Researcher: The target is a MoaD/ThiS family protein from a Candidatus Bathyarchaeota archaeon: MIMRVLFKFYGNLMNYFGEKASIEVEEGVTVQEALMKLKLVDGTPAYASIFVNTHLQMFIVFVSGKHADLNTRLKGENVEVTVLPPIMGG

The starting antibody Fv, numbered sequentially along each chain, is: VH: QVHLVQSGAEVKEPGSSVTVSCKASGGSFSFYALSWVRQAPGQGLEWMGGIWHLKGLATSAQRFQGRVTFTADESTTTVYMDLSSLRSDDTAVYYCARMDFGGDDDDDYDFEFGFDSWGQGTLVTVSS VL: EIVMTQSPATLSLSSGERATLSCRASRSVNKYLAWYQQKPGQAPRLLIYDASKLGTGFSARFAGSGSGTEFTLTISSLQSEDSAIYYCQQIDFDSPLTFGQGTKVEIK

Here is the predicted structure of the unmutated complex.
Amino acid sequence: MIMRVLFKFYGNLMNYFGEKASIEVEEGVTVQEALMKLKLVDGTPAYASIFVNTHLQMFIVFVSGKHADLNTRLKGENVEVTVLPPIMGG
Amino acid sequence: QVHLVQSGAEVKEPGSSVTVSCKASGGSFSFYALSWVRQAPGQGLEWMGGIWHLKGLATSAQRFQGRVTFTADESTTTVYMDLSSLRSDDTAVYYCARMDFGGDDDDDYDFEFGFDSWGQGTLVTVSS
Amino acid sequence: EIVMTQSPATLSLSSGERATLSCRASRSVNKYLAWYQQKPGQAPRLLIYDASKLGTGFSARFAGSGSGTEFTLTISSLQSEDSAIYYCQQIDFDSPLTFGQGTKVEIK
Repeated sequence: MIMRVLFKFYGNLMNYFGEKASIEVEEGVTVQEALMKLKLVDGTPAYASIFVNTHLQMFIVFVSGKHADLNTRLKGENVEVTVLPPIMGG
Repeated sequence: QVHLVQSGAEVKEPGSSVTVSCKASGGSFSFYALSWVRQAPGQGLEWMGGIWHLKGLATSAQRFQGRVTFTADESTTTVYMDLSSLRSDDTAVYYCARMDFGGDDDDDYDFEFGFDSWGQGTLVTVSS
Repeated sequence: EIVMTQSPATLSLSSGERATLSCRASRSVNKYLAWYQQKPGQAPRLLIYDASKLGTGFSARFAGSGSGTEFTLTISSLQSEDSAIYYCQQIDFDSPLTFGQGTKVEIK
């Protein structure tokens, strides 16, 4: 079953994705798997630009307003995933 | 909802260290950011640094780097600030301040950014 | 570092007047701007968050506005209990947090 994921980004992540990005994924993928499907404006997978060169576990993730992690599996028809950078100036 | 209680006032000698604690009650399932802010007599507010909940990714303001450490004890819901190499211009009231994330189910999941919980402040006096 | 500049340093007005406080950021902080009210001997209280949303326990006489680099706090009808120092603070995730130097509001 295909689901829609709306990502909300803050901080430096907005430079790569803007404030929001929407993708379609199969229900049951993890947050990390969904992030890996994002692409930059030039079509480059975001994984190579951001997640290979950063410690993904330092990001703070919320799924539908609740604190989650990169291994959280997504379910439903529409879900909102918020990604915060590690901390205030970190 | 969250109540922050800080440790009592301290009088310190130059060159020594101080630890200020900040204990939370209520709101125990919140994900939070906690900041330390100090205020010298008659002066404005100065951010010293902070920590994210759940394995504190900690950051300090540049002027305190090397002198300040933030730690958390989840079993007691307490965050600590340790400031070393004290000098007379470290005399100030030290506040902890916290903002919590998650649990908003109004219409969407926009987060609200502001420190809405403050401790009562801890006066640290460094003798001259 | 993002420098927050408040003006005026002191604002002396009569009860019932409209107070306007300004806060300028040295670069854009989007809407991630808070205002705090601090009375003598007390911790600051969150007055405005996200540039324009009213904090718990404050009257709708207080209003925040602005985005980017220019922000305003307005008190529509100044009351004696509004005498305090008001601080703005940016909460940019990519930078150390910083406060403005404060604006003292006095009732004549």

Modeller: All structures and binding effects here are computed predictions, not experimental measurements.

Researcher: Is heavy-chain F111G a neutral change as far as binding goes?

Modeller: No, it is predicted to be detrimental. In CDR-H3, Phe111 lies against the target's Phe62, Gly65 and Thr82, whereas glycine only grazes target Tyr10. Removing the ring probably leaves that patch poorly covered. The starting design remains the reference, the best so far.

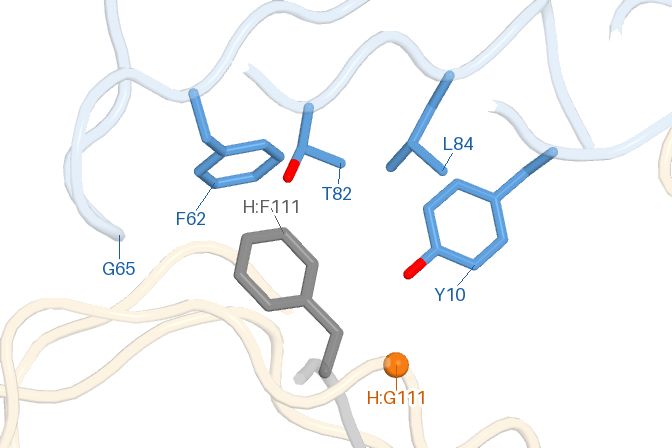
Heavy-chain F111G, with the old side chain gray, the new residue orange, and target residues including Tyr10, Phe62 and Thr82 blue. Here and below, any dashes link polar atoms that lie close in one sampled model; a bond that most other predictions lack is treated as absent in the text.

Researcher: Choose one label for heavy-chain T59D+G103Y with light-chain F93Y+S95V: beneficial, detrimental or neutral.

Modeller: Strongly detrimental, as predicted. In the reference, heavy-chain Thr59 touches target Met88, while heavy-chain Gly103 and both light-chain residues form backbone hydrogen bonds, to target Gly65 and Gly89 respectively. The mutant has no reliable docking arrangement, so I cannot single out a cause.

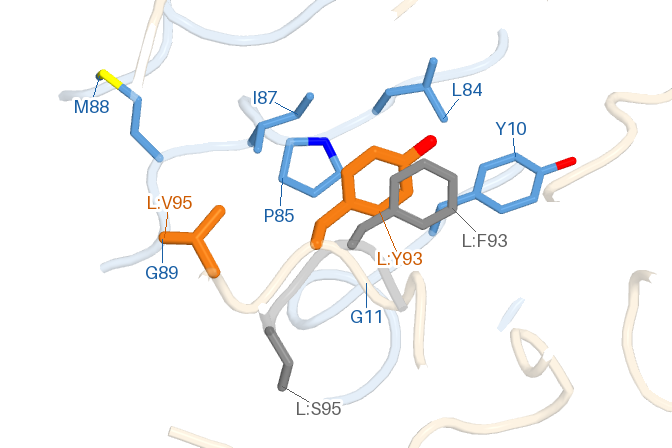
Light-chain F93Y+S95V near target Tyr10, Leu84, Pro85 and Gly89.

Researcher: What is your best estimate for heavy-chain F31D: does it strengthen, weaken or preserve binding?

Modeller: It weakens binding, by this estimate. Phe31 in CDR-H1 rests on the target's Ile60, Phe62 and His67, but aspartate only brushes His67. A short, charged side chain seems ill suited to this largely nonpolar patch, and a new hydrogen bond from heavy-chain Lys55 to the target's Phe59 backbone does not compensate.

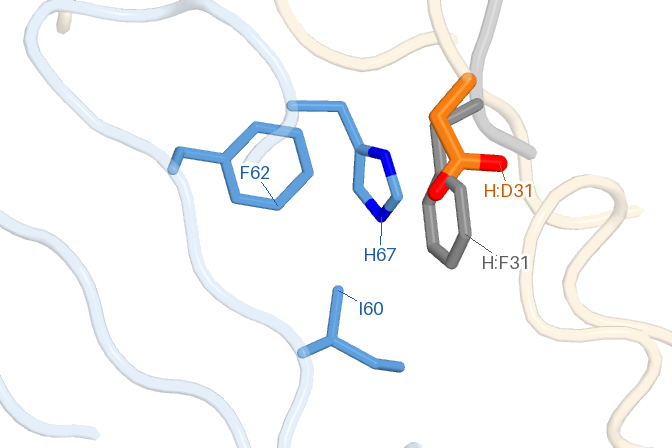
Heavy-chain F31D beside target Ile60, Phe62 and His67.

Researcher: Would light-chain N30Q be neutral?

Modeller: Yes, roughly neutral in the prediction. Both amides sit at the interface's edge in CDR-L1, scarcely reaching target Met14. Light-chain Tyr32 gains a hydrogen bond to the target's Gly11 backbone while light-chain Asp94 loses one to target Asn12, so the shifts may cancel. The reference keeps asparagine.

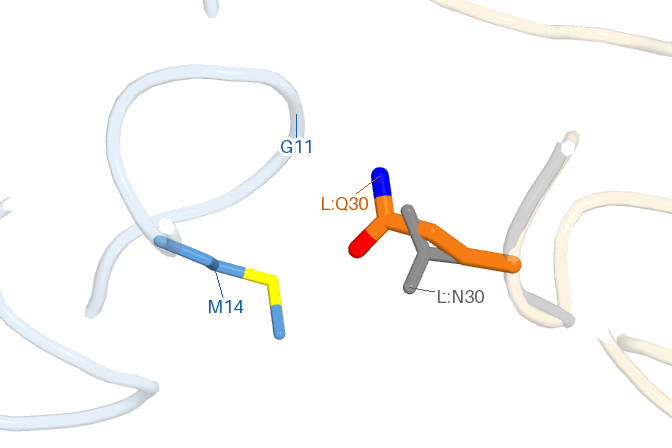
Light-chain N30Q near target Gly11 and Met14, with the old binder overlaid on the new pose.

Researcher: Which label fits heavy-chain F31Y+S35K+L57A?

Modeller: Detrimental, according to the model. The replacements alter the ring on target Ile60 and Phe62, put a long, charged side chain near target Met88, and trim a leucine lying on target Pro86. Any of these could hurt, but the mutant's placement is too uncertain to say which.

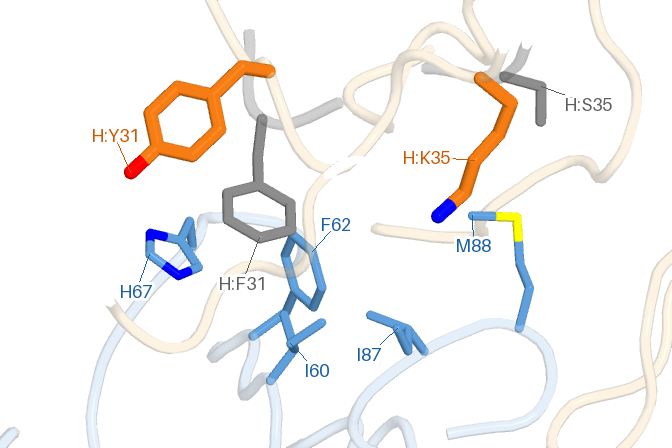
Heavy-chain F31Y+S35K near target Ile60, Phe62 and Met88, with the mutant overlaid on the earlier pose.

Researcher: Do heavy-chain F31D+G102S+Y109F and light-chain L97F strengthen, weaken or preserve binding?

Modeller: They are expected to weaken it. Light-chain Phe97 extends its contact from target Met88 to Ile87 and Gly89, heavy-chain Phe109 reaches target Phe62, and heavy-chain Ser102 stays marginal. However, heavy-chain Asp31 again gives up the nonpolar patch. Since F31D is unfavorable alone, it plausibly contributes here.

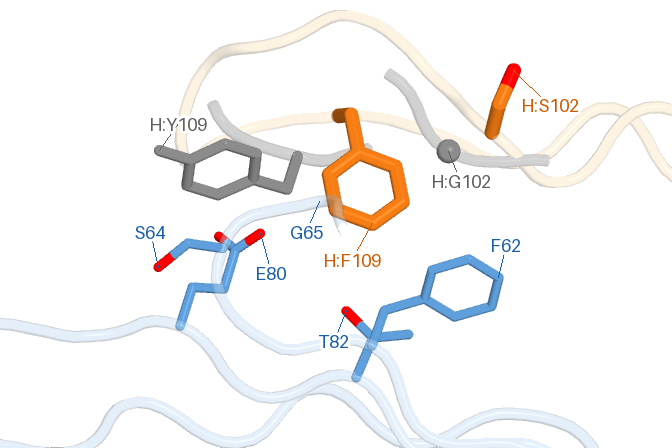
Heavy-chain G102S+Y109F near target Phe62, Ser64, Gly65 and Glu80.

Researcher: Is heavy-chain W52Y+F101L+F113Q with light-chain Y32V a neutral combination?

Modeller: No, the prediction is detrimental. In the reference, heavy-chain Trp52 covers target Ile60, Leu84, Pro86 and Ile87 and hydrogen-bonds to the Pro86 backbone. Heavy-chain Phe101 meets target Phe62, and the other two rings meet target Tyr10. Losing so much aromatic surface may be the problem, though no dependable pose emerges to show it.

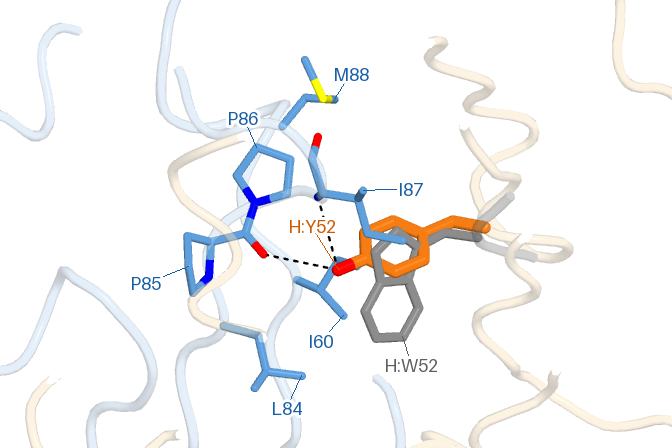
Heavy-chain W52Y near target Ile60, Leu84, Pro86 and Ile87.

Researcher: How would you label heavy-chain A33F+T59R+Y109H?

Modeller: Beneficial, by prediction, and this mutant becomes the reference. Where Thr59 in CDR-H2 simply touched target Met88, arginine lies along the target's tail and hydrogen-bonds to the backbone of Pro86, Ile87 and Gly89. Its long, donor-rich side chain suits exposed carbonyls. Heavy-chain Phe33 adds contact with target Ile87, while His109 largely gives up the tyrosine's packing. A better hold on the tail is a plausible explanation, but no replacement is isolated.

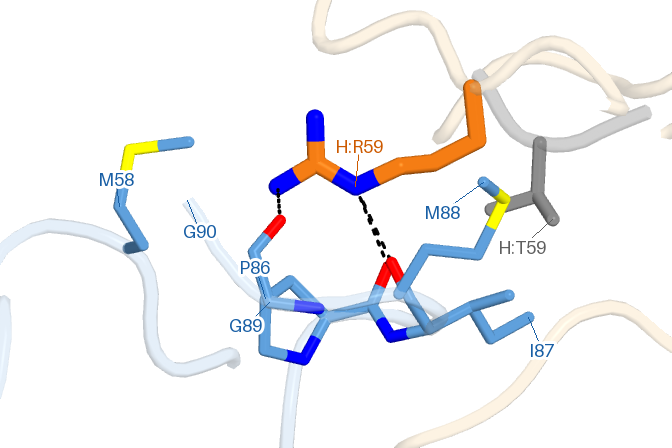
Heavy-chain T59R beside target Pro86, Ile87, Met88 and Gly89.

Researcher: What is your estimate for light-chain F93L?

Modeller: It strengthens binding, by this estimate, and is carried forward. In CDR-L3, leucine keeps the phenylalanine's contacts with target Leu84, Pro85 and Ile87, though a backbone hydrogen bond to target Met88 drops out in this model. A smaller, branched side chain may fit this aliphatic surface more comfortably, but the contacts alone do not explain the gain.

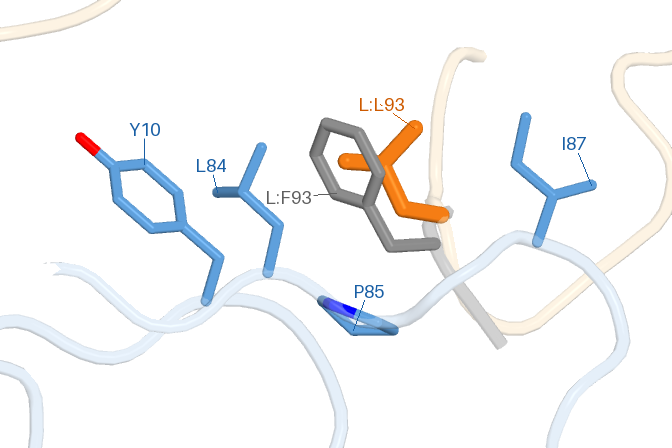
Light-chain F93L against target Leu84, Pro85 and Ile87.

Researcher: Is heavy-chain L54G+F111Y with light-chain N30R+Y32W neutral for binding?

Modeller: No, it is computed to be beneficial, and all four replacements enter the reference. Heavy-chain Tyr111 keeps target Phe62 and Thr82 while adding packing and a backbone hydrogen bond with target Tyr10. Light-chain Arg30 now rests on target Met14, and the broader Trp32 ring spans Tyr10 and Met14. Heavy-chain position 54 remains peripheral. Fuller coverage of those target side chains probably helps, though the credit cannot be divided.

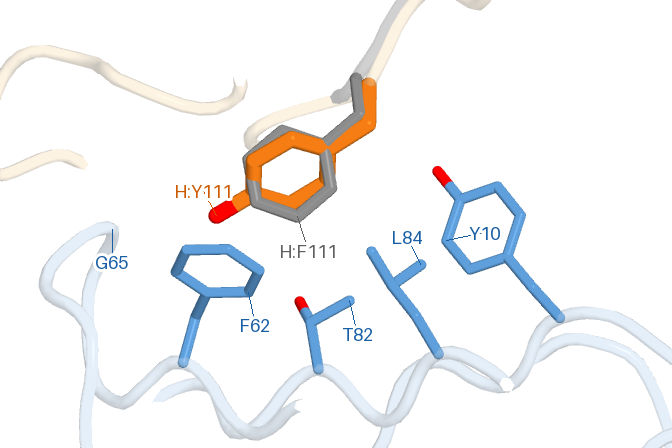
Heavy-chain F111Y among target Tyr10, Phe62 and Thr82.

Researcher: Choose a label for heavy-chain L57I+H109F+Y111G.

Modeller: Detrimental, in the model. Ile57 retains leucine's contact with target Met58. Gly111 vacates the target's Tyr10, Phe62 and Thr82, and although Phe109 moves onto them, heavy-chain Asp110 loses its salt bridge with target Lys8. Together with the earlier glycine mutant, this suggests the ring belongs at position 111.

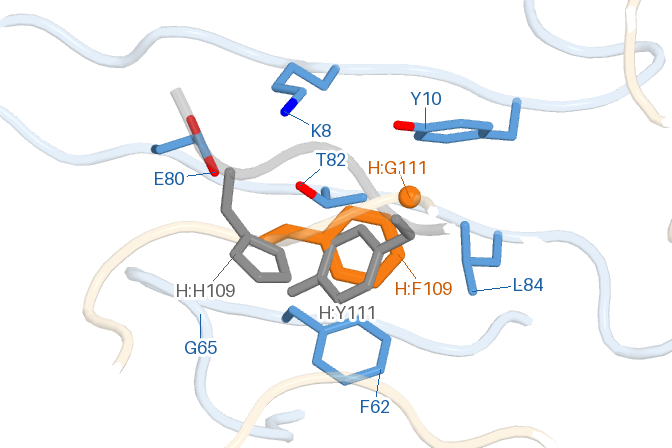
Heavy-chain H109F+Y111G near target Lys8, Tyr10, Phe62 and Thr82.

Researcher: Would heavy-chain F33P+D106P with light-chain L97V strengthen, weaken or preserve binding?

Modeller: It greatly weakens predicted binding. Heavy-chain Phe33 and light-chain Leu97 both contact target Ile87 in the reference, and both shrink. Heavy-chain Asp106 hardly meets the target, but prolines can distort loops by restricting the backbone. These remain possibilities, since the model cannot place this mutant with confidence.

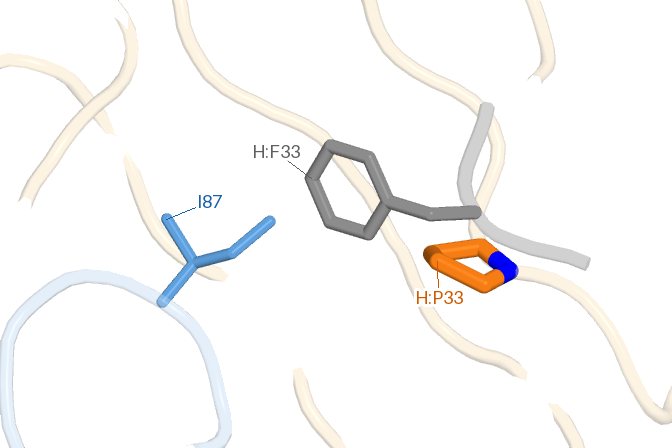
Heavy-chain F33P near target Ile87, with the mutant overlaid on the earlier pose.

Researcher: Are heavy-chain R59D+F101Q+F113L and light-chain L93Y neutral together?

Modeller: No, they are predicted to be highly detrimental. Aspartate cannot donate arginine's hydrogen bond to the target's Ile87 backbone. The heavy chain also loses rings that cover target Phe62, Leu84 and Tyr10, and light-chain position 93 becomes bulkier and more polar. With the pose unresolved, their separate effects are unknown.

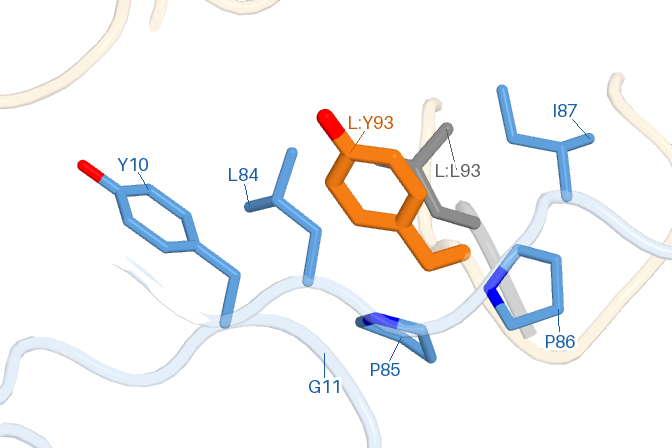
Light-chain L93Y near target Leu84, Pro85 and Ile87.

Researcher: Is heavy-chain D107F beneficial, detrimental or neutral?

Modeller: About neutral, as computed. Asp107 in CDR-H3 only skims target Glu80, whereas phenylalanine settles against the target's Leu6, Val79 and Glu80. The added contact brings no clear gain, perhaps because it lies at the exposed rim, and the reference keeps aspartate.

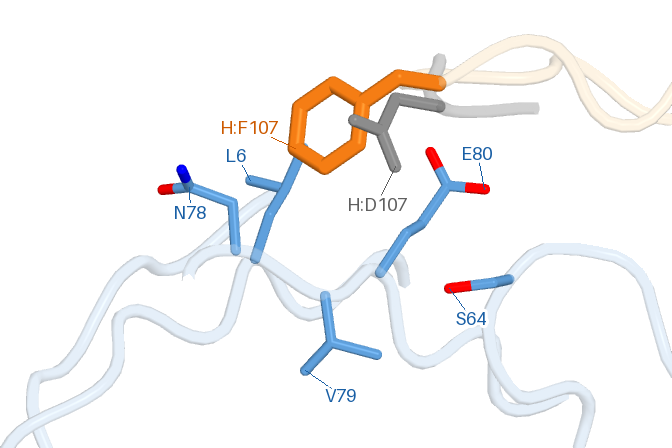
Heavy-chain D107F near target Leu6, Val79 and Glu80.

Researcher: What do you estimate for heavy-chain F31N+R59T+D107E+Y111F?

Modeller: Much weaker binding, by this estimate. Asn31 loses target Ile60, Phe111 trades packing on target Tyr10 for Leu84, and Glu107 makes no lasting contact. Heavy-chain Lys55 and Leu57 also leave target Met58. Thr59 still hydrogen-bonds to the tail, so reduced nonpolar contact is the likelier explanation, though it may not account for so large a drop.

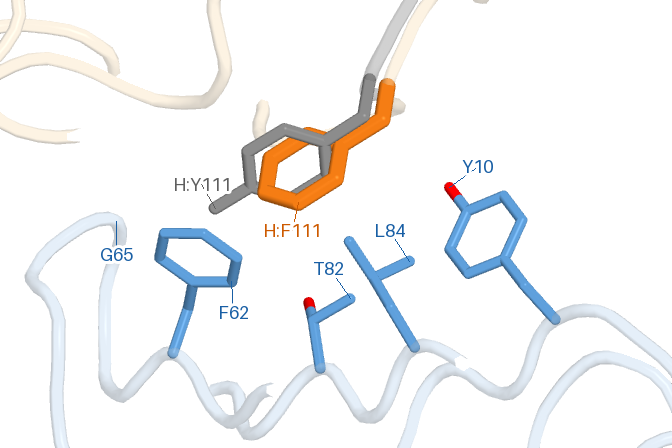
Heavy-chain Y111F near target Tyr10, Phe62, Thr82 and Leu84.

Researcher: Is heavy-chain R59T with light-chain L93F+D94G a neutral change?

Modeller: No, it is expected to be very detrimental. Light-chain Asp94 nestles against target Gly11, Asn12 and Pro85 and hydrogen-bonds to the Asn12 backbone, whereas glycine offers only a backbone bond to target Pro86. Heavy-chain Thr59 shifts its bond from target Ile87 to Gly89, and heavy-chain Trp52 loses target Pro86. Light-chain Phe93 packs much as leucine does but undoes a favorable replacement. The hold on the tail appears disrupted.

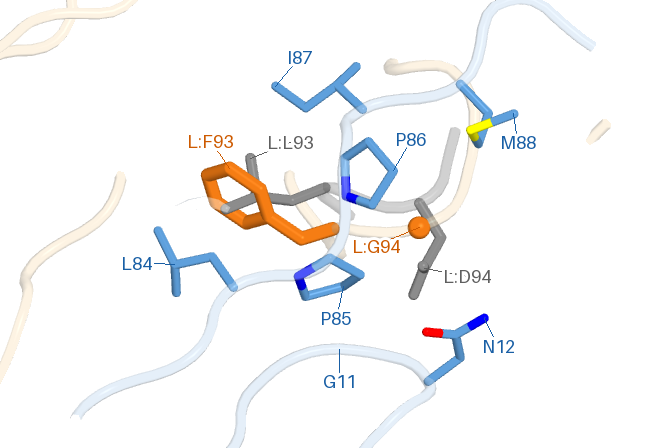
Light-chain L93F+D94G near target Gly11, Asn12, Pro85 and Pro86.

Researcher: Which label goes with heavy-chain F33N+G103R and light-chain R30S+P96D?

Modeller: Severely detrimental, by prediction. In the reference, heavy-chain Phe33 touches target Ile87, and light-chain Arg30 and Pro96 touch target Met14 and Met88. Small polar replacements seem poor partners for those nonpolar side chains, and arginine at heavy-chain 103 might crowd target Gly65. No trustworthy pose is available to check either idea.

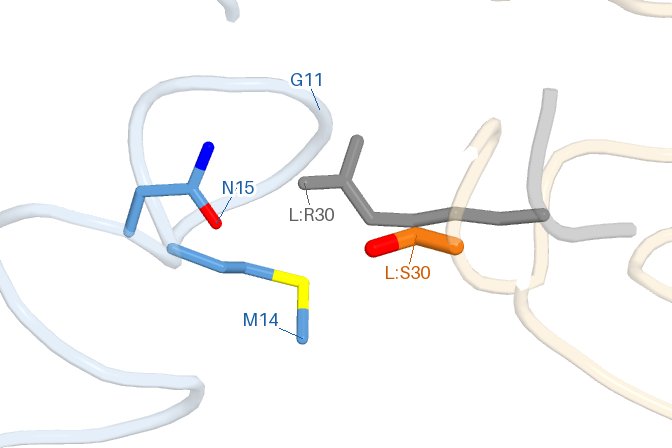
Light-chain R30S near target Gly11, Met14 and Asn15.

Researcher: Which design comes out best overall?

Modeller: The one carrying heavy-chain A33F+L54G+T59R+Y109H+F111Y and light-chain N30R+Y32W+F93L. It is predicted to bind far better than the start, with a confidently modelled interface: VH: QVHLVQSGAEVKEPGSSVTVSCKASGGSFSFYFLSWVRQAPGQGLEWMGGIWHGKGLARSAQRFQGRVTFTADESTTTVYMDLSSLRSDDTAVYYCARMDFGGDDDDDHDYEFGFDSWGQGTLVTVSS VL: EIVMTQSPATLSLSSGERATLSCRASRSVRKWLAWYQQKPGQAPRLLIYDASKLGTGFSARFAGSGSGTEFTLTISSLQSEDSAIYYCQQIDLDSPLTFGQGTKVEIK

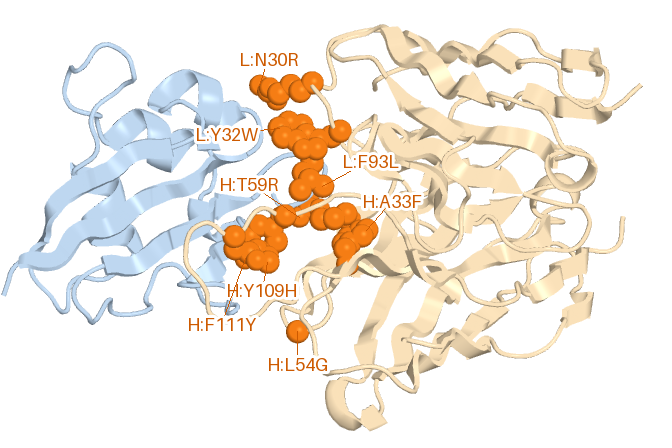
The final complex, with the target pale blue, the binder pale orange and side chains that differ from the start as orange spheres.

Researcher: What does this target want from a binder?

Modeller: The predictions favor aromatic cover over its strand face: heavy-chain Phe31 on target Ile60 and Phe62, and a ring at heavy-chain 111 on target Phe62 and Thr82. Single replacements support both. Heavy-chain Phe101 and Phe113 and light-chain Trp32 extend that cover across target Leu84, Tyr10 and Met14.

Along the target's tail, from Pro85 to Met88, they favor nonpolar packing combined with backbone hydrogen bonds. Heavy-chain Phe33, Trp52 and Arg59 and light-chain Leu93 and Asp94 supply these, although only leucine's advantage over phenylalanine is isolated. At the rim, heavy-chain Asp108 and Asp110 pair with target Lys8, while extra nonpolar bulk at heavy-chain 107 makes little difference.

The predictions argue against glycine at heavy-chain 111 and aspartate at heavy-chain 31. Less certainly, because the evidence comes from combined replacements, they discourage aspartate at heavy-chain 59 and shrinking the side chains that hold the tail.